Substitutions in a nanobody modelled against a Burkholderia acetyltransferase family protein

Target, an acetyltransferase family protein from Burkholderia: MLPHPCLAECDGRVAGYAYATPYRPRSAYRHTIEDSIYIDDAQRGRGIGSALLAALIARCEAGPWRQMIAVIADGGTGGSTSLHRAFGFEPAGTLKAVGFKHGRWIDTALLQRTLGDGARTQPASPAPAASR

Starting nanobody, numbered sequentially along the chain: QVQLQESGGGSVQAGGSLRLSCVASGSISNILSIDWYRQAPGKQRELVAGIFDNGIKIYGDFVKGRFTISRDNAKNTVYLQMDSLKPEDTAVYYCAAIPLESPTRVPNYWGHGTQVTVSS

Structure prediction before any mutation:
Amino acid sequence: MLPHPCLAECDGRVAGYAYATPYRPRSAYRHTIEDSIYIDDAQRGRGIGSALLAALIARCEAGPWRQMIAVIADGGTGGSTSLHRAFGFEPAGTLKAVGFKHGRWIDTALLQRTLGDGARTQPASPAPAASR
Amino acid sequence: QVQLQESGGGSVQAGGSLRLSCVASGSISNILSIDWYRQAPGKQRELVAGIFDNGIKIYGDFVKGRFTISRDNAKNTVYLQMDSLKPEDTAVYYCAAIPLESPTRVPNYWGHGTQVTVSS
Repeated sequence: MLPHPCLAECDGRVAGYAYATPYRPRSAYRHTIEDSIYIDDAQRGRGIGSALLAALIARCEAGPWRQMIAVIADGGTGGSTSLHRAFGFEPAGTLKAVGFKHGRWIDTALLQRTLGDGARTQPASPAPAASR
Repeated sequence: QVQLQESGGGSVQAGGSLRLSCVASGSISNILSIDWYRQAPGKQRELVAGIFDNGIKIYGDFVKGRFTISRDNAKNTVYLQMDSLKPEDTAVYYCAAIPLESPTRVPNYWGHGTQVTVSS
């Protein structure tokens, strides 16, 4: 159901990876997916993030999803926000001090873009769900 | 526009190797990446590998270490070397291209596909 994770290779070395997870496990949210992208610090500035995000979006556009969410930790870099904005993500909010890492509280930025038809049409095939 | 033609598919026993080729023609100066996808009956199409204009390579995690994507720019050809093949790799393999100007950054051009069959 979910797209498989993908790995980026540069100069014969793994330089990053990307994957997508459900936004939430309840059936009402089955059309919303969350991306995660990790780039080795030594490999930044080489277009690896763009390659990974392009590949992940392409796979998700072929799937049943209508929205993609990016959850970006403040301690990650401003580069992840800029990358997502270049791929059509728009800011959806900031959650203050929701993480704790390396002895400090960190904020989370939320960004969002549409996939496929977005909210313009109903989903094509509602799964026959058990009563929930 | 862009035309893509795959070749190199066929039948092999598990543990064997195949090399797929994708020849691109037409307006190819504006291609961001050329990718390989696969689709088995009853399954979703999935990314196998991609190679970008700057040489970055992307792989699906399920092919880790077994497949290698490469490019010969002089021949406008992208190769997928598939080693240590498993029956689970049986699928139609498609070449796909993402143009630089694509507003969605998803593949716009697709080949017709080539069958790969791996028997146990």

Nothing was assayed; all structures and effects on binding are computed predictions.

The first candidate carried I56L/I58L/Y59L in CDR2. Ile56 had touched target Gly47, Ile48 and Ala51; Ile58 had met target Cys6, Ala8, Ala51 and Leu52; and Tyr59 had paired backbones with target Leu7. Predicted binding worsened sharply, and the starting design remained the current lead. No reliable complex emerged, suggesting that hydrophobicity alone was insufficient along this stretch.

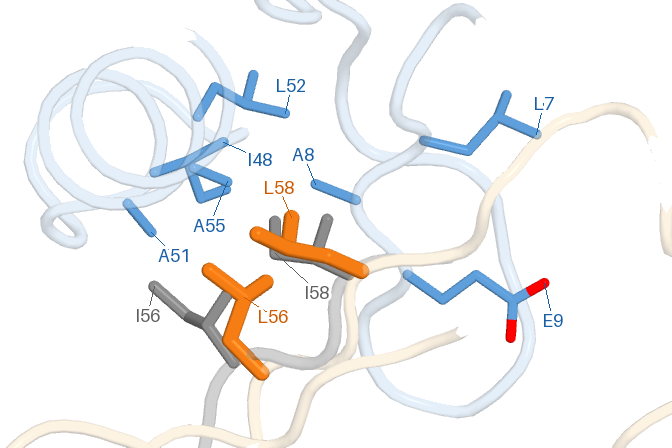
I58L and I56L near target Ala8, Ile48, Ala51 and Leu52, with old side chains gray, new ones orange and target residues blue. The close-ups each come from a single predicted structure, whose polar contacts are dashed; the description keeps to bonds found in a majority of the models.

In F52L/N54I/I58L, also in CDR2, Phe52 had rested on target Ala51 and Ala54, Asn54 had grazed target Arg46 and Gly47, and Ile58 had spanned the target's strand and helix. With these substitutions, modelled binding weakened greatly. Leu52 kept only Ala51, Ile54 met Arg46, and Leu58 lost Cys6 and Leu52 on the target, perhaps because leucine branches differently from isoleucine.

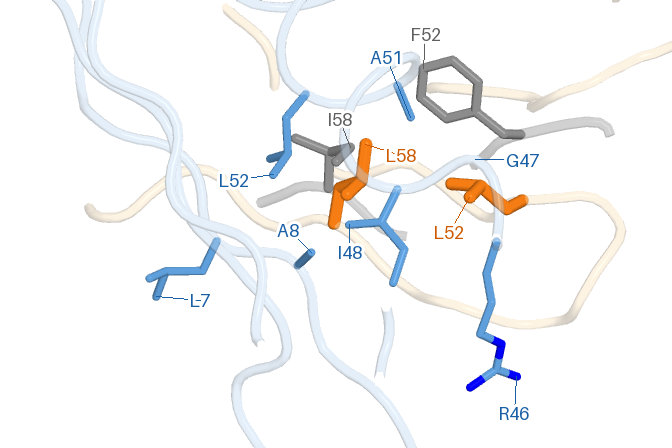
I58L and F52L near target Ala8, Ile48, Ala51 and Leu52.

I58Y/V106K/P107W replaced Ile58 again, along with CDR3 residues Val106, which lay against target Ala58 and Glu61, and Pro107, which brushed Ala58. The combination appeared strongly unfavorable to predicted binding. The complex could not be placed with confidence; the larger side chains may have crowded the interface.

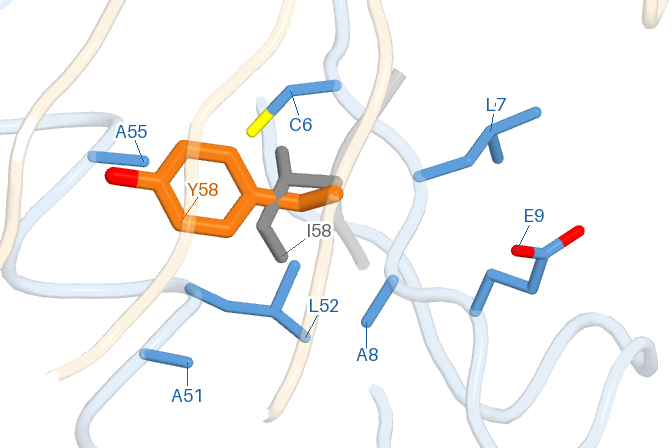
I58Y near target Cys6, Ala8, Leu52 and Ala55.

F52L/R105Q altered the contact of Phe52 with the helix alanines and that of CDR3 Arg105 with target Phe87. Swapped into the current lead, the pair scarcely altered computed binding and was not retained. Leu52 touched target Gly47 and Ala51, while Gln105 only skimmed Phe87. New framework contacts may have offset small losses elsewhere.

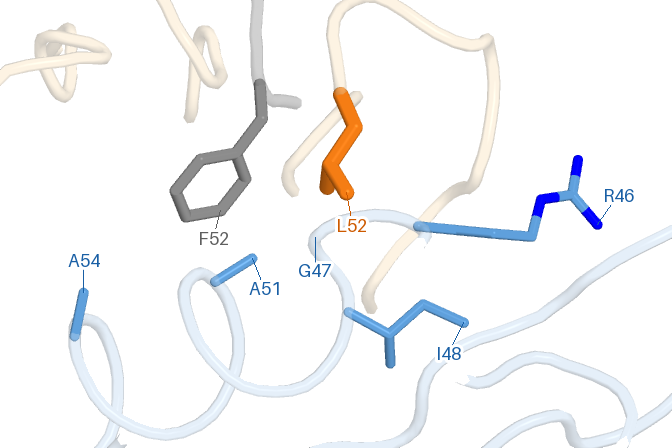
F52L near target Gly47, Ala51 and Ala54.

F52Y/R105I changed the same residues, which had faced target Ala51, Ala54 and Phe87. The predicted consequence was weaker binding. Ile105 reached target Ala54, Ile57 and Phe87, whereas Tyr52 kept only Ala51. The added hydrophobic contact was evidently not enough, and the tyrosine hydroxyl may have suited the nonpolar helix poorly.

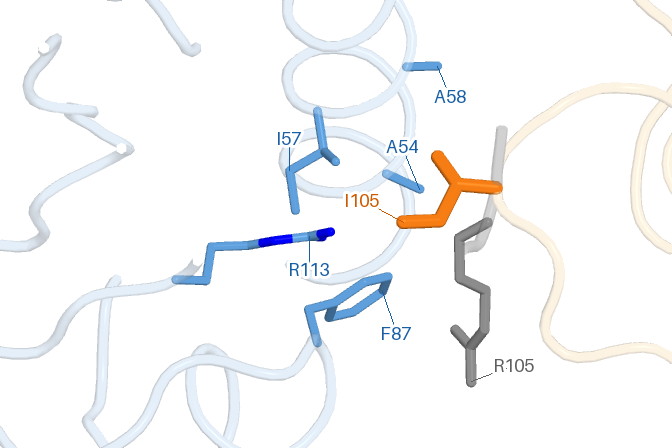
R105I near target Ala54, Ile57 and Phe87.

N54D/I56L/T104D replaced Asn54, near target Arg46; Ile56, against target Ile48 and Ala51; and CDR3 Thr104, lightly touching target Ile57 and Arg113. With this set, expected binding fell steeply. No dependable pose was found. Nearby arginines did not rescue the aspartates, although I56L, shared with the first candidate, could also have been responsible.

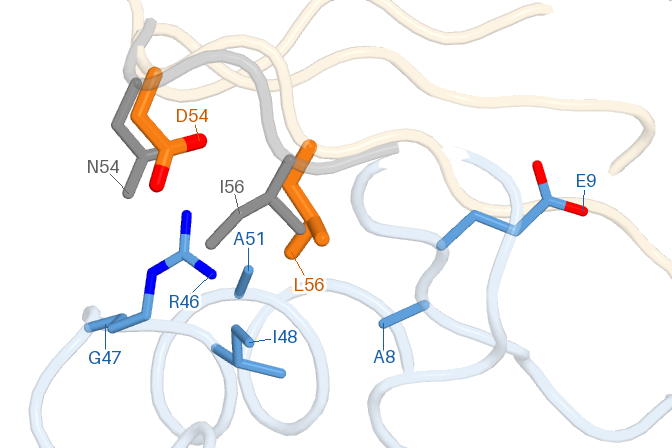
I56L and N54D near target Arg46, Gly47, Ile48 and Ala51.

I56S/I58T put small polar residues in place of the isoleucines that covered target Ala8, Ile48, Ala51 and Leu52. The pair seemed highly unfavorable to modelled binding. The pose became uncertain, probably because nonpolar packing was lost and hydroxyls faced a hydrophobic surface.

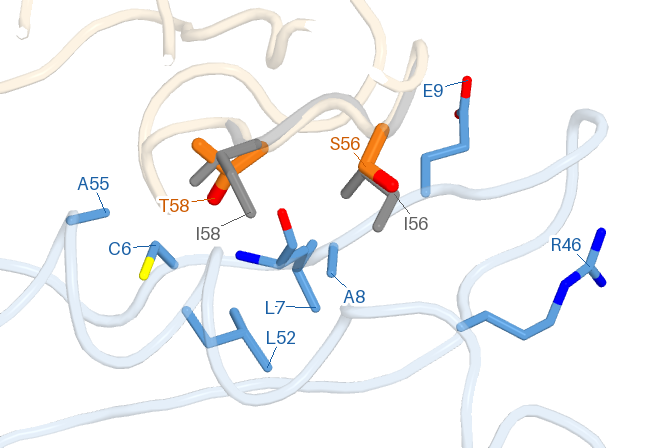
I58T and I56S, laid onto the earlier design's pose, near target Ala8, Arg46 and Leu52.

L100R/P107V changed CDR3, where Leu100 had no persistent target contact and Pro107 brushed target Ala58. These substitutions boosted predicted binding, and the candidate became the current lead. Arg100 made no stable contact and Val107 still only brushed Ala58, though framework Asp61 gained a hydrogen bond to target His4. The local contacts did not explain the gain.

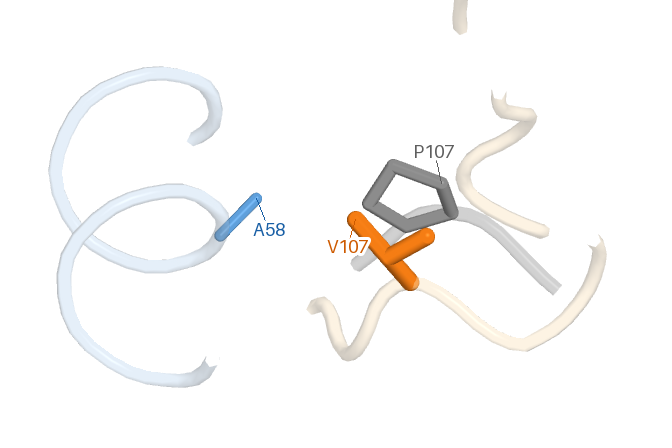
P107V near target Ala58.

In I58M/V106N, Ile58 had touched target Cys6, Ala8, Ala51, Leu52 and Ala55, while Val106 now only grazed target Glu61. The computed result was much poorer binding. Met58 retained Ala55 alone, Asn106 had no lasting contact, and binder Phe52 and Ile56 lost helix contacts. Flexible methionine may have filled the site less well than compact isoleucine.

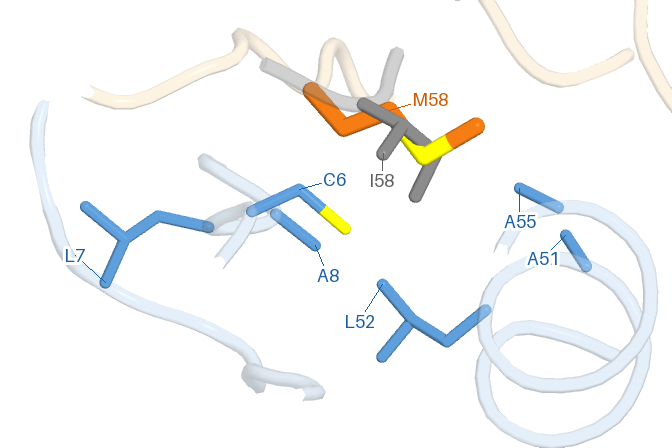
I58M near target Cys6, Ala8, Leu52 and Ala55.

I58T/I98K/V107F replaced Ile58 in that same site, together with CDR3 Ile98 and Val107, both marginally touching target Ala58. With these changes, predicted binding weakened. Thr58 held only target Cys6, Lys98 met target Ala54, and Phe107 found no steady partner. Threonine preserved the branching but probably supplied too little nonpolar surface.

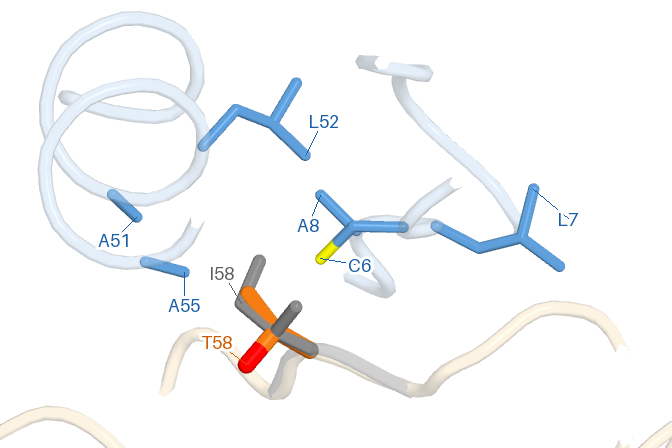
I58T near target Cys6, Ala8, Ala51 and Leu52.

F52Y/K57R involved Phe52, on target Ala51 and Ala54, and CDR2 Lys57, whose backbone hydrogen-bonded to that of target Glu9. The pair appeared unfavorable to modelled binding. Arg57 preserved the backbone bond, while Tyr52 hydrogen-bonded to the Ala51 backbone but lost Ala54. This repeated decline with tyrosine suggested that its hydroxyl was costly, although it was never tested alone.

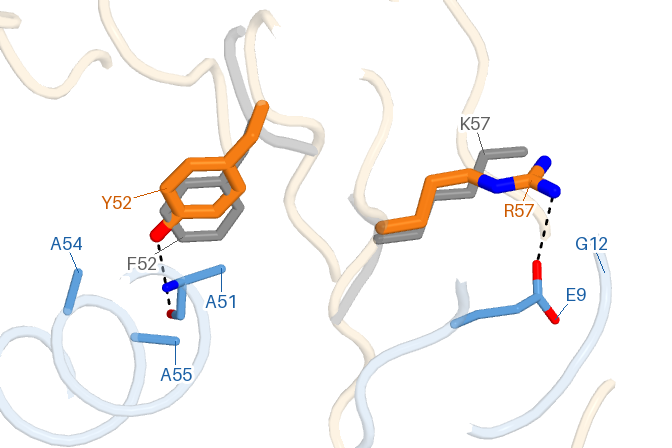
F52Y and K57R near target Glu9, Ala51 and Ala54.

I56V/P99R/V106L replaced Ile56, on target Gly47, Ile48 and Ala51; CDR3 Pro99, without regular contact; and Val106, near target Glu61. The set strengthened computed binding and was carried into the current lead. Val56 kept Ile48 and Ala51, Arg99 remained unengaged, and Leu106 reached target Ala54 and Phe87. Binder Thr104 also met target Gly88. Better CDR3 packing plausibly outweighed contacts lost by Phe52 and Ile58.

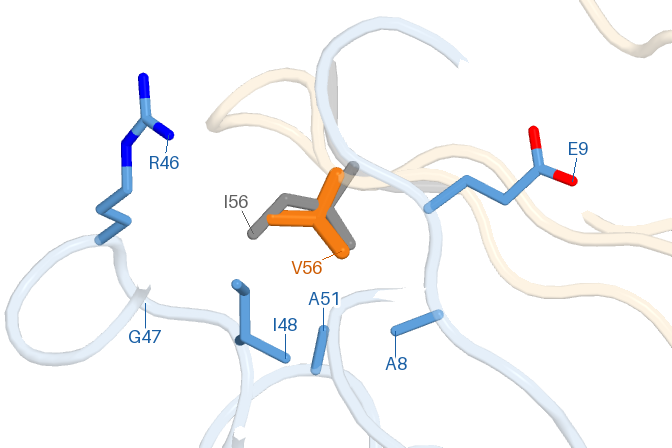
I56V near target Gly47, Ile48 and Ala51.

In L32T/F52L/L106F, CDR1 Leu32 had skimmed target Ala54, Phe52 had rested on target Ala51, and Leu106 had lain against target Ala54 and Phe87. The predicted effect was a large loss of binding. No trustworthy complex resulted. Since F52L had been tolerated once, the bulk of Phe106 or the polarity of Thr32 seemed likelier causes.

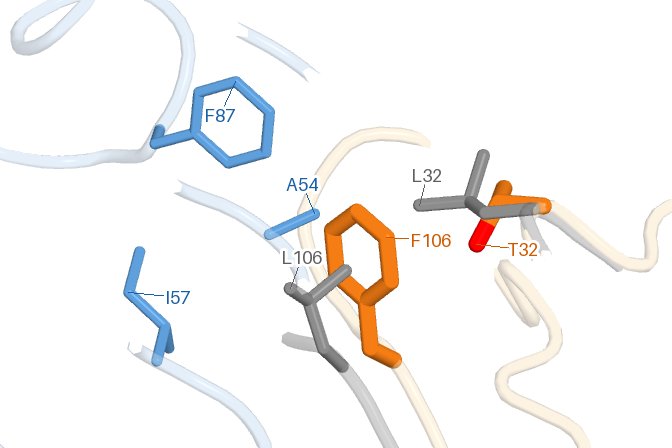
L106F and L32T, laid onto the earlier design's pose, near target Ala54, Ile57 and Phe87.

Y59F/R100P/L106Y changed Tyr59, on target Leu7 and Glu9; Arg100, now grazing target Ala86 and Phe87; and Leu106, between target Ala54 and Phe87. With this combination, expected binding dropped markedly. Phe59 preserved the strand contacts, but Pro100 disengaged and Tyr106 lost Ala54. The problem therefore probably lay in CDR3, through a constrained backbone or an oversized ring.

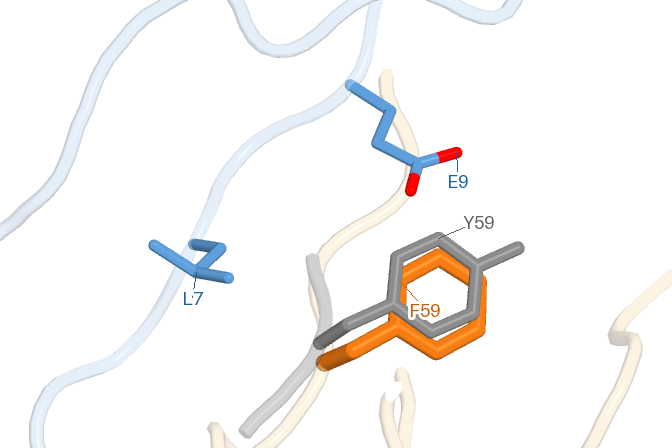
Y59F near target Leu7 and Glu9.

F52I/Y59M/L106K replaced Phe52, on target Ala51; Tyr59, along target Leu7 and Glu9; and Leu106, on target Ala54 and Phe87. The set seemed very unfavorable to predicted binding. The pose shifted: Ile52 met target Ile48 and Ala51, Met59 kept its backbone bond but lost Glu9, and Lys106 only brushed target Glu61 and Arg113. A charged side chain was probably ill suited to the patch leucine had occupied.

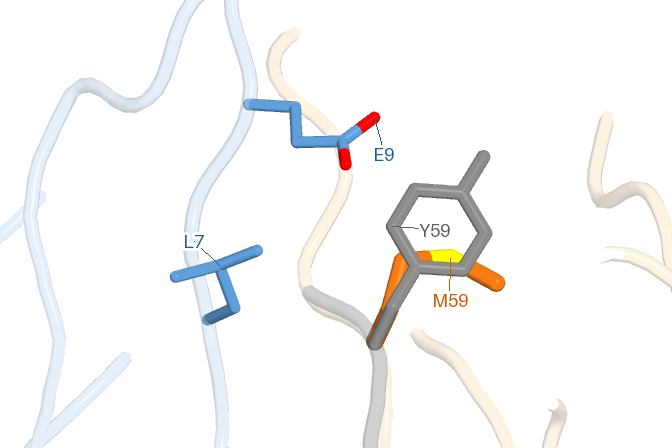
Y59M near target Leu7 and Glu9.

In N54P/I98L, Asn54 had by now hydrogen-bonded to the backbone of target Gly47, and Ile98 had contacted target Ala58. The pair enhanced modelled binding, giving a new current lead. Pro54 lost that bond and merely grazed target Arg46, but Leu98 covered target Ala54 and Ala58. Arg100 also hydrogen-bonded to the target Ala86 backbone and settled against Phe87. Closer CDR3 packing or a stiffer CDR2 turn may have contributed.

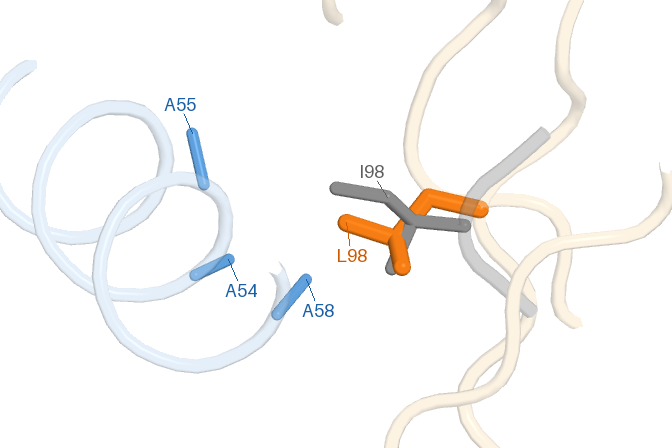
I98L near target Ala54, Ala55 and Ala58.

R100L/P103R replaced Arg100, engaged with target Ala86 and Phe87, and CDR3 Pro103, lightly touching Ala86. Predicted binding held about steady, and the current lead was kept. Leu100 made no sustained contact, while Arg103 skimmed target Ala86, Phe87 and Gly88. Either the Arg100 contacts mattered little or Arg103 compensated.

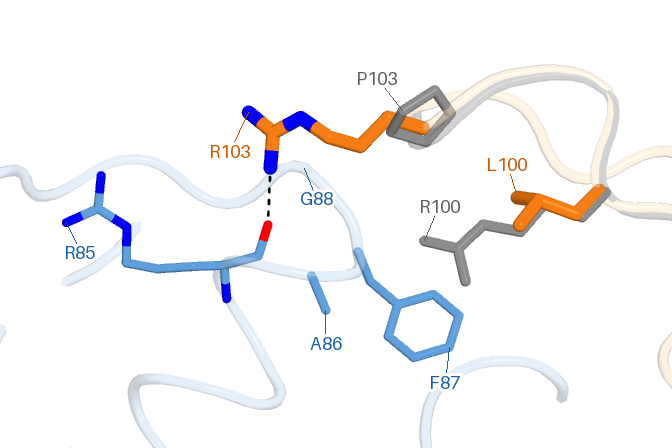
P103R and R100L near target Ala86, Phe87 and Gly88.

The best design overall carried N54P/I56V/I98L/P99R/L100R/V106L/P107V, with a confidently modelled interface and predicted binding far better than at the start.

Final sequence: QVQLQESGGGSVQAGGSLRLSCVASGSISNILSIDWYRQAPGKQRELVAGIFDPGVKIYGDFVKGRFTISRDNAKNTVYLQMDSLKPEDTAVYYCAALRRESPTRLVNYWGHGTQVTVSS

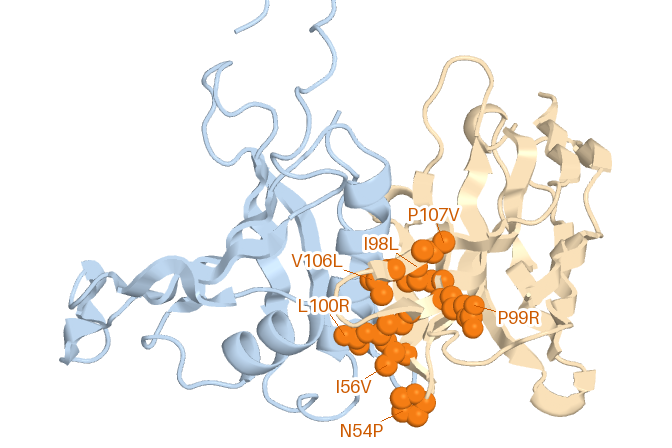
The final complex, with the target pale blue, the binder pale orange and side chains differing from the start as orange spheres.

The predictions favored a binder that paired backbones with the target's strand edge, through Lys57, Tyr59 and Asp61 against target Glu9, Leu7 and Pro5, and covered the adjacent alanine-rich helix with nonpolar side chains. In CDR2, this meant phenylalanine at 52 on target Ala51, valine or isoleucine at 56 on target Ile48 and Ala51, and isoleucine at 58 on target Ala8. Every candidate replacing Ile58 or Tyr59 fared worse, though each carried other substitutions. In CDR3, leucines at 98 and 106 suited the surface formed by target Ala54, Ile57, Ala58 and Phe87, while the Arg100 hydrogen bond appeared replaceable. Because substitutions always came in groups, these preferences remained inferences, as did the choices to avoid: tyrosine at 52, leucine or serine at 56, lysine at 98, and aromatic, polar or charged residues at 106.